The surface covered by this nanobody (VHH) on a WYL domain-containing protein from Chryseolinea comprised the target's N-terminal loop, the helix that follows it, a second helical patch and several strand residues. It mixed aliphatic and aromatic side chains with charged ones.

Target sequence: MPLPDYDAGVITKQLYDAAQSKRVCSIQLFKETGSRVVHPYGVCRTKQNKIVIVCWQEYGYSAKSTGPGYRNLMLVECSSVKVLPRPFFVRNDFDPADPLYAEWVFHI

Starting nanobody: QVQLVESGGGLVQAGGSLRLSCAASGFGNIPLAEAWYRQAPGKEREWVAAILLLGGSIKYADSVKGRFTISRDNAKNTVYLQMNSLKPEDTAVYYCYVLRIYRYWGQGTQVTVSA

Predicted complex (target, then binder):
């Protein structure tokens, strides 16, 4: 019998593979009416003890109608990931040593 | 590389207790899930207990509820299974399981409960 809540493992693996190959992803969160198109940077535990997807959102759903930028999306709220066949370039302002990121599962 | 080392198995009489440990090494990252599975001779490996999403959900198989407790020590990167009120049907090889990016299994530790 597989573990309950297995979806988080599948989602993390998809994001890891996409980050390693520098591929854009479409992410759907529960209760959002549209998806987010993002560049996956990693999955980490924050110092507030939350597990988040760290990514750069290119476009898509935004509750506050903000422009493109870094996002910390709750892994537990992610219902699906679609890896798209389009590459992205890693931004030079990404700082994985930022103290906000307490421990990484992985990062780009 | 990640390595999982189980310990604490052995022979115990029915009604007794054992504490299993699973020490993880080879990384400093927090896992997404940690669990114990068991496999009796001639049977399928079955899930016993799990800690999901940094303790946001702890689950037990019905056959062990109230008798077994899973816990973890973050500082030692170690997961425990406290097994109380042991029964002969708990006899099995117990496997540690850790989910990060990949699934990792320990080599197993034998628990034998005599009548």

Residues are numbered sequentially along each chain, not by an antibody scheme. All structures, gains, losses and unchanged outcomes were computed rather than measured.

In the starting design, binder Tyr37, Trp47 and Tyr97 gathered around target Leu3. CDR1 met target Thr12 and the Glu103–Val105 strand, CDR2 covered target Pro4, Arg45, Ile51 and Val76, and CDR3 extended to target Tyr6, Lys13, Tyr16, Val105 and Phe106. Each trial introduced mutations into the best design so far, termed the incumbent.

## Trial 1: Leu32Lys/Tyr102Phe

Leu32Lys/Tyr102Phe ranked far worse than the starting design. CDR1 Leu32 had rested against target Thr12, and CDR3 Tyr102 against target Lys13, but the variant could not be placed reliably. A lysine charge may have been poorly accommodated where leucine had packed, although loss of the tyrosine hydroxyl could also have contributed.

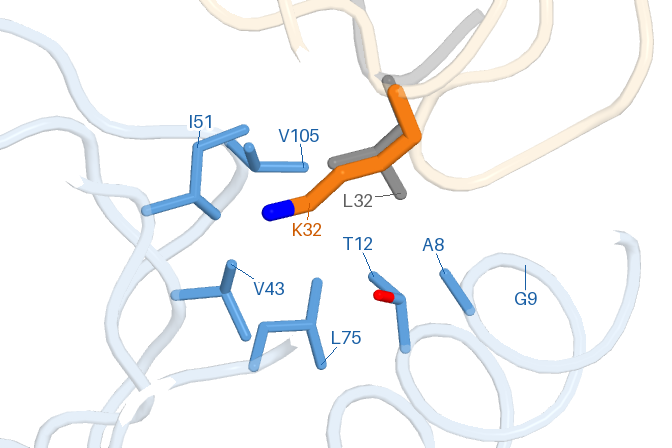
Leu32Lys, overlaid on the earlier pose, with the old side chain gray, the new one orange and target residues, including Thr12, Ile51 and Leu75, blue. Each close-up shows one of several predicted models, with close polar atoms joined by dashes; some don't hold up in repeat predictions, and the text doesn't count them.

## Trial 2: Ile30His/Leu52Tyr

The Ile30His/Leu52Tyr pair underperformed in silico. CDR1 Ile30 had contacted target Glu103, and CDR2 Leu52 target Pro4. No dependable arrangement emerged with rings replacing these aliphatic side chains, so a poor steric fit at either site remained conjecture.

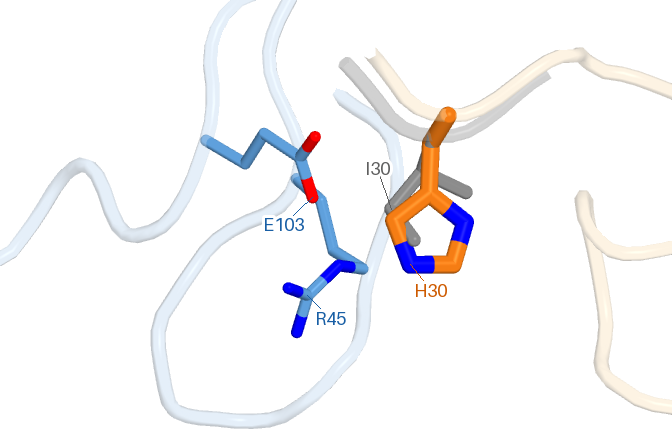
Ile30His beside target Arg45 and Glu103.

## Trial 3: Ile30Thr

Ile30Thr ranked better and became the incumbent. Whereas isoleucine had only leaned on target Glu103, threonine hydrogen-bonded to target Arg45 and Glu103, engaged Glu103 through its backbone as well, and packed against target Arg45, Ile51 and Val105. Neighboring binder Asn29 gained a backbone hydrogen bond to target Glu103 while leaving Val105. Threonine's hydroxyl and methyl groups probably suited a site where charged and aliphatic residues adjoined.

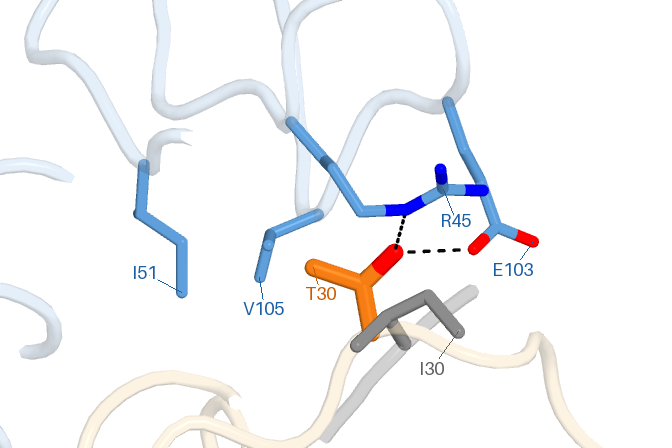
Ile30Thr among target Arg45, Ile51, Glu103 and Val105.

## Trial 4: Gly28Asn/Ala50Tyr

Gly28Asn/Ala50Tyr produced a large predicted loss. CDR1 position 28 stayed peripheral, grazing target Trp104 instead of Glu103. In CDR2, Ala50 had scarcely reached target Leu3, whereas tyrosine lay against both Leu3 and Pro4. The added contact did not explain the loss; crowding within the binder or a backbone need for glycine were possible causes.

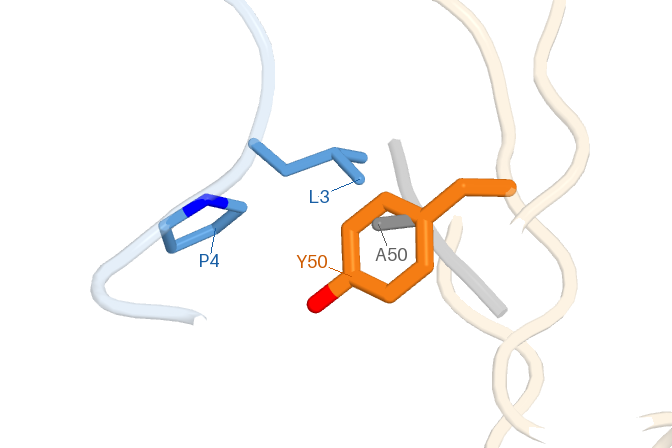
Ala50Tyr next to target Leu3 and Pro4.

## Trial 5: Ala35Gly/Arg100Leu

Ala35Gly/Arg100Leu was predicted to diminish binding sharply. In the incumbent, CDR1 Ala35 had only brushed target Leu3, and CDR3 Arg100 target Trp104 and Val105. The variant had no reliable placement, and those marginal contacts offered little explanation. Glycine may have loosened the binder's fold, or leucine may have suited the interface edge poorly.

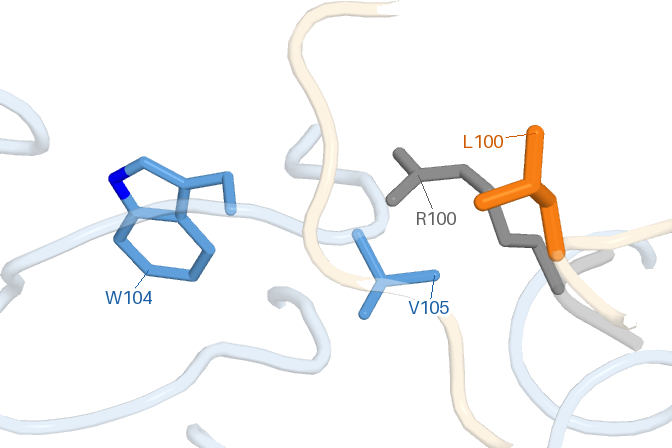
Arg100Leu near target Trp104 and Val105.

## Trial 6: Leu32Asn/Ala50Phe

With Leu32Asn/Ala50Phe, the design ranked far worse. Binder Leu32 had packed against target Thr12 and Ile51, with Ala50 at the margin of target Leu3; the new contacts could not be assigned. The pair echoed earlier losses involving a polar residue at 32 or an aromatic one at 50, without separating their effects.

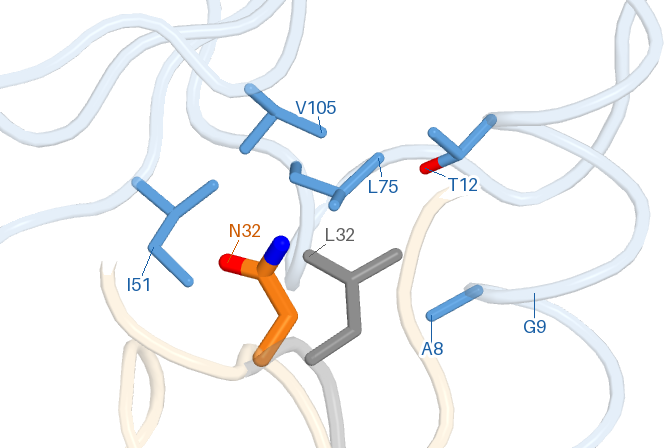
Leu32Asn, overlaid on the earlier pose, with target Thr12, Ile51, Leu75 and Val105.

## Trial 7: Pro31Ala/Arg100Ser

A predicted loss followed Pro31Ala/Arg100Ser. CDR1 Pro31 had lightly touched target Ile51, while alanine made no consistent contact. Binder Ser100 skimmed target Thr12 and Val105 rather than Trp104 and Val105. Binder Thr30 also lost its hydrogen bond to target Arg45 and its packing with Arg45 and Ile51, suggesting that one or both mutations had unsettled CDR1.

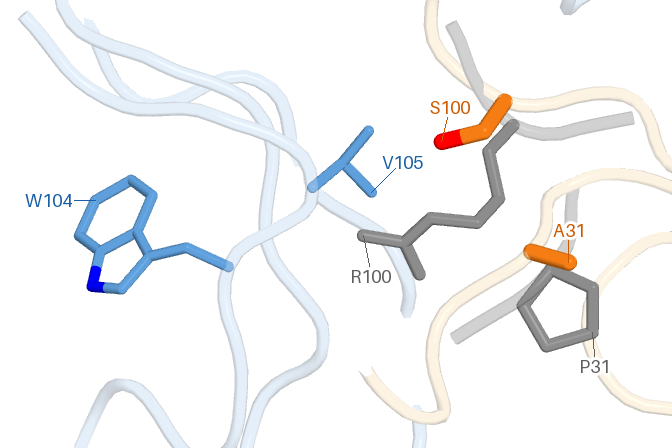
Pro31Ala/Arg100Ser with target Trp104 and Val105.

## Trial 8: Arg100Gln

Arg100Gln alone underperformed the incumbent in silico. Glutamine made only glancing contact with target Thr12 and Val105. Binder Asn29 exchanged its hydrogen bond to target Glu103 for one to the Val105 backbone, and binder Arg103 gained contact with target Tyr6, but Thr30 again disengaged from target Arg45. Despite its sparse contacts, Arg100 may have helped position CDR1 indirectly.

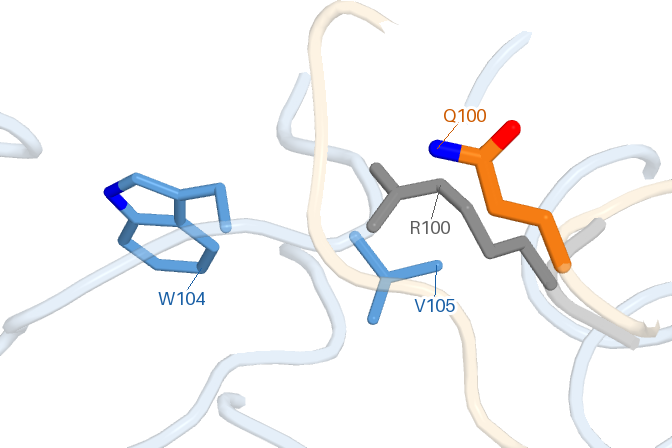
Arg100Gln alongside target Trp104 and Val105.

## Trial 9: Ala50Glu/Leu53Arg

The CDR2 pair Ala50Glu/Leu53Arg ranked far worse. Binder Ala50 had bordered target Leu3, and Leu53 had rested on target Val76. The variant yielded no trustworthy complex. Each mutation introduced a charge beside a nonpolar target residue, where shedding water would plausibly have been costly.

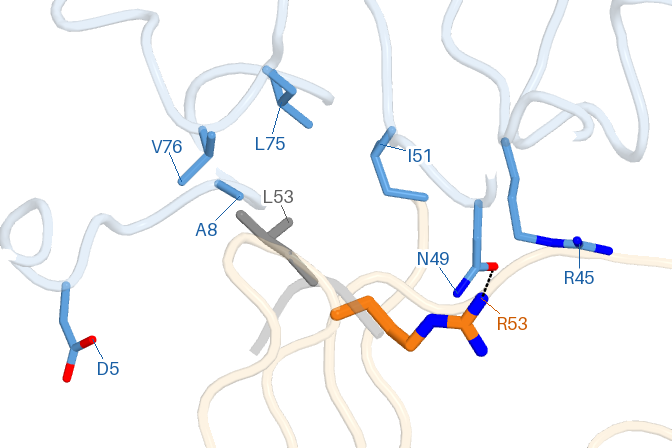
Leu53Arg with target Arg45, Ile51, Leu75 and Val76.

## Trial 10: Leu54Tyr

Leu54Tyr left the ranking essentially unchanged and was not retained. CDR2 Leu54 had contacted target Arg45 and Ile51; tyrosine spread across target Asp5, Ala8, Ile51, Leu75 and Val76 as the binder shifted. Binder Ala33 and Leu99 reached target Asp5, but Thr30 left target Ile51 and Leu53 left target Val76. The gains and losses apparently offset each other.

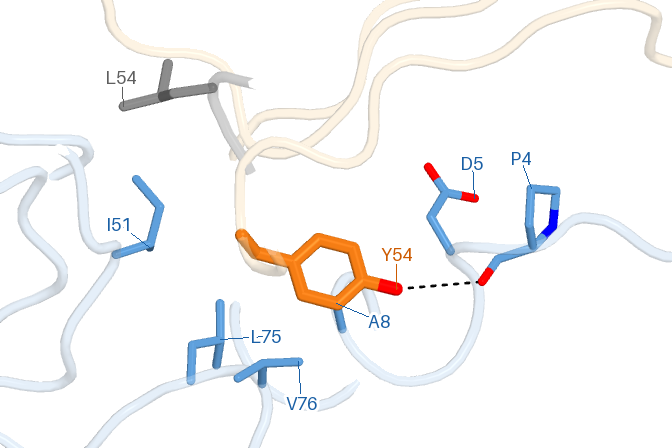
Leu54Tyr, with the old binder overlaid on the new pose, near target Asp5, Ala8, Ile51, Leu75 and Val76.

## Trial 11: Leu54Val/Tyr97Pro

Leu54Val/Tyr97Pro was predicted to diminish binding. Valine gave up target Arg45 but found nonpolar partners in target Ala8, Ile51, Leu75 and Val76. In CDR3, proline made no lasting contact where Tyr97 had covered target Leu3, and binder Leu32 separated from target Ile51. Removing the aromatic ring was a plausible cause, though not isolated.

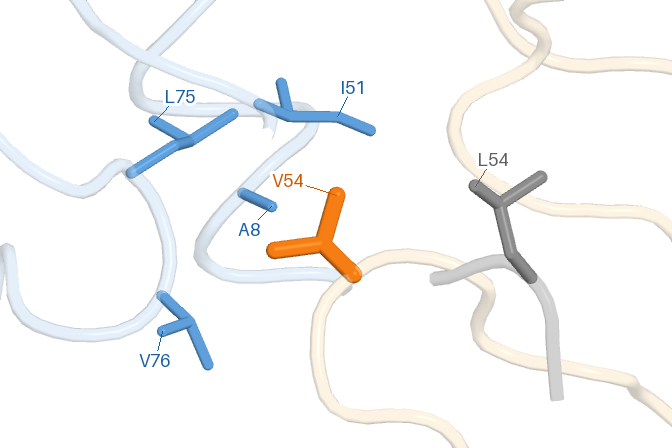
Leu54Val, with the old binder overlaid on the new pose, beside target Ala8, Ile51, Leu75 and Val76.

## Trial 12: Asn29Tyr/Leu53Gln

Asn29Tyr/Leu53Gln ranked worse than the incumbent. Binder position 29 traded a backbone hydrogen bond to target Glu103 for packing against Val105, while position 53 traded packing against target Val76 for a hydrogen bond to Arg45. Binder Thr30 left target Ile51 and switched its backbone bond from Glu103 to Trp104. The new polar contacts may not have compensated for the lost nonpolar ones.

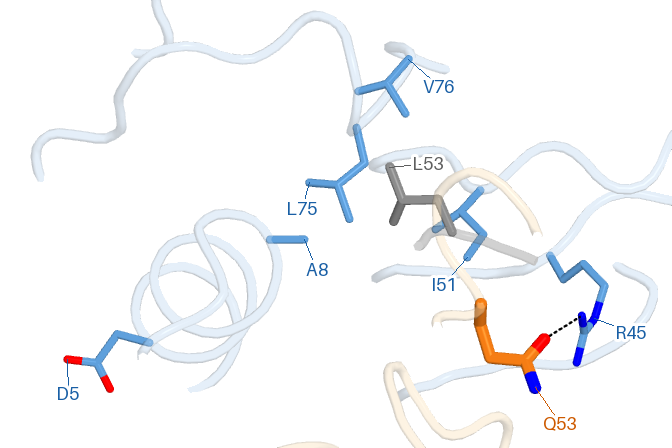
Leu53Gln near target Arg45, Ile51 and Val76.

## Trial 13: Tyr97Arg

The single mutation Tyr97Arg caused a large predicted loss. Binder Tyr97 had lain against target Leu3, and with arginine the nanobody could not be positioned with confidence. Together with the proline variant, this suggested that the target leucine favored a broad, largely nonpolar partner.

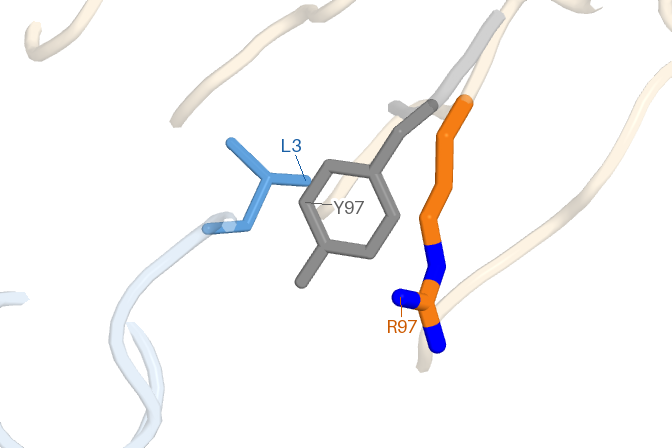
Tyr97Arg beside target Leu3.

## Trial 14: Leu32Val/Lys59Tyr

Leu32Val/Lys59Tyr underperformed severely in silico. Binder Val32 kept target Thr12 and met Ala8 and Val105 in place of Ile51. CDR2 Tyr59 settled on target Pro4, which lysine had hardly reached, and binder Leu53 added target Leu75. These contacts did not account for so large a decline.

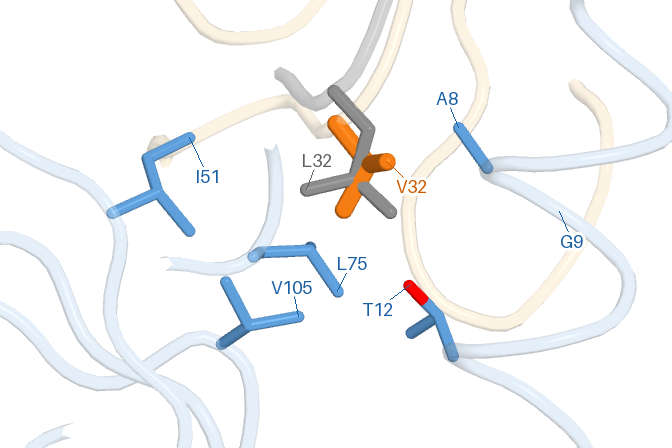
Leu32Val among target Ala8, Thr12, Ile51 and Val105.

## Trial 15: Asn29Gly/Leu54Tyr

Asn29Gly/Leu54Tyr outperformed the incumbent in silico, and both mutations were carried forward. Glycine gave up the backbone hydrogen bond to target Glu103, merely skirting it and Trp104. Binder Tyr54 covered target Asp5, Ala8, Ile51 and Val76, where leucine had met Arg45 and Ile51. Binder Leu32 gained target Val105, and Thr30 formed a backbone-to-backbone hydrogen bond with target Trp104, while losing its Arg45 hydrogen bond, its own backbone's bond to Glu103 and its Ile51 contact.

Because Leu54Tyr alone had been neutral, the gain pointed to Gly29, at least alongside Tyr54. Its flexibility may have let CDR1 settle against the target strand. The hydrogen bond to target Arg45 was evidently dispensable in this setting.

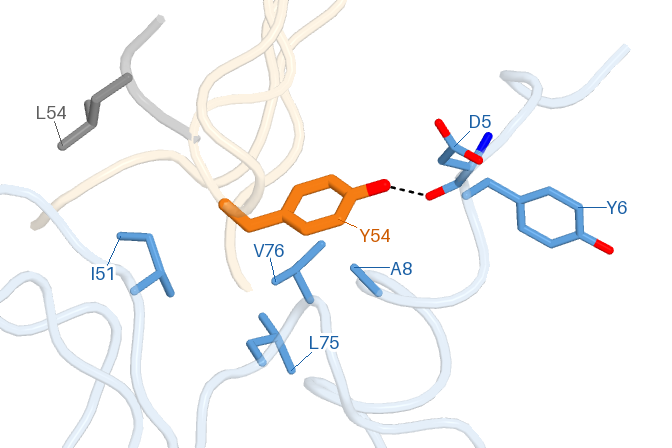
Leu54Tyr, with the old binder overlaid on the new pose, among target Asp5, Ala8, Ile51 and Val76.

## Trial 16: Tyr54Phe/Gly55Tyr

Tyr54Phe/Gly55Tyr was predicted to boost binding and gave the new incumbent. Binder Phe54 retained target Asp5, Ala8 and Ile51, while Tyr55 took over target Val76, which glycine had only grazed. Binder Trp47 moved from target Pro4 to Pro2, binder Leu52 replaced Tyr37 against target Leu3, and binder Leu32 lost target Val105. Adjacent aromatic rings may have covered this mostly nonpolar patch more effectively, although neither mutation was tested separately.

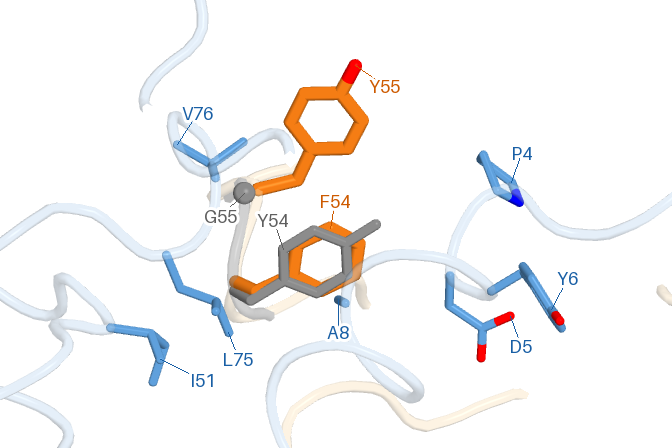
Tyr54Phe/Gly55Tyr with target Asp5, Ala8, Ile51 and Val76.

## Trial 17: Thr30Leu/Arg103Glu

Thr30Leu/Arg103Glu ranked worse. Binder Leu30 preserved packing with target Glu103 and Val105 and the backbone bond to Trp104, but lost threonine's hydrogen bonds to Glu103 and its contact with Arg45. The binder's Arg103 had formed a salt bridge with target Asp5, whereas its glutamate replacement only brushed target Tyr6. Binder Trp47 also withdrew from target Met1 and Pro2. Either removing the hydroxyl or reversing the charge near an aspartate could have outweighed the packing gained elsewhere.

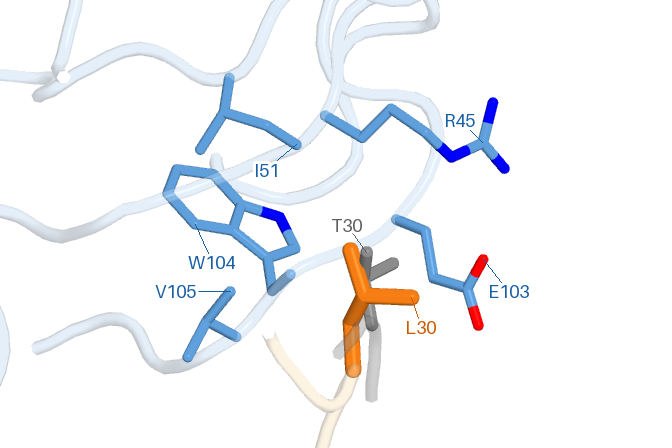
Thr30Leu near target Arg45, Glu103, Trp104 and Val105.

## Final design and interface preferences

The best design, from trial 16, carried Asn29Gly/Ile30Thr/Leu54Phe/Gly55Tyr. It ranked far better than the start, and its interface was predicted with moderate confidence.

Final nanobody: QVQLVESGGGLVQAGGSLRLSCAASGFGGTPLAEAWYRQAPGKEREWVAAILLFYGSIKYADSVKGRFTISRDNAKNTVYLQMNSLKPEDTAVYYCYVLRIYRYWGQGTQVTVSA

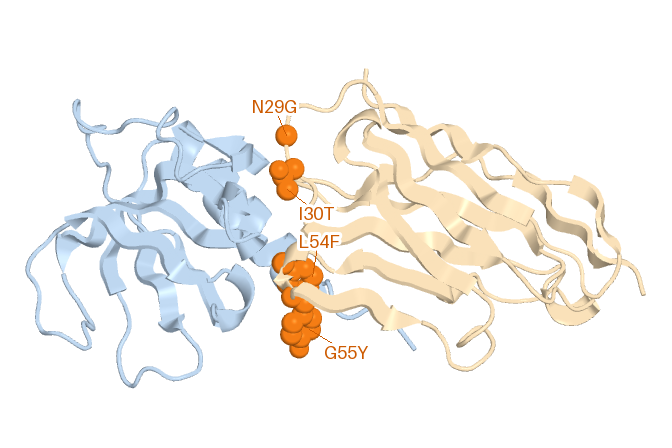
The final complex, with the target pale blue, the binder pale orange and side chains differing from the start shown as orange spheres.

The predictions favored a small hydrogen-bonding side chain at binder position 30, with threonine engaging the target's Glu103–Val105 strand and a flexible glycine preceding it. They favored aromatics at binder 54 and 55, together covering target Asp5, Ala8, Ile51 and Val76. Binder Trp47, Ala50, Leu52 and Tyr97 supplied a largely nonpolar seat for target Leu3, while binder Tyr97 and Arg103 offered target Asp5 a hydrogen bond and a positive charge. Leucine remained preferred at binder 32, against target Thr12 and Leu75, as did arginine at 100 despite little direct contact.

The clearest changes to avoid were Tyr97Arg and Arg100Gln, each a predicted loss alone. On the weaker evidence of paired mutations, the predictions also disfavored replacing binder Leu32, placing bulky or charged residues at 50 or polar ones at 53, enlarging position 30, and reversing the charge at binder 103.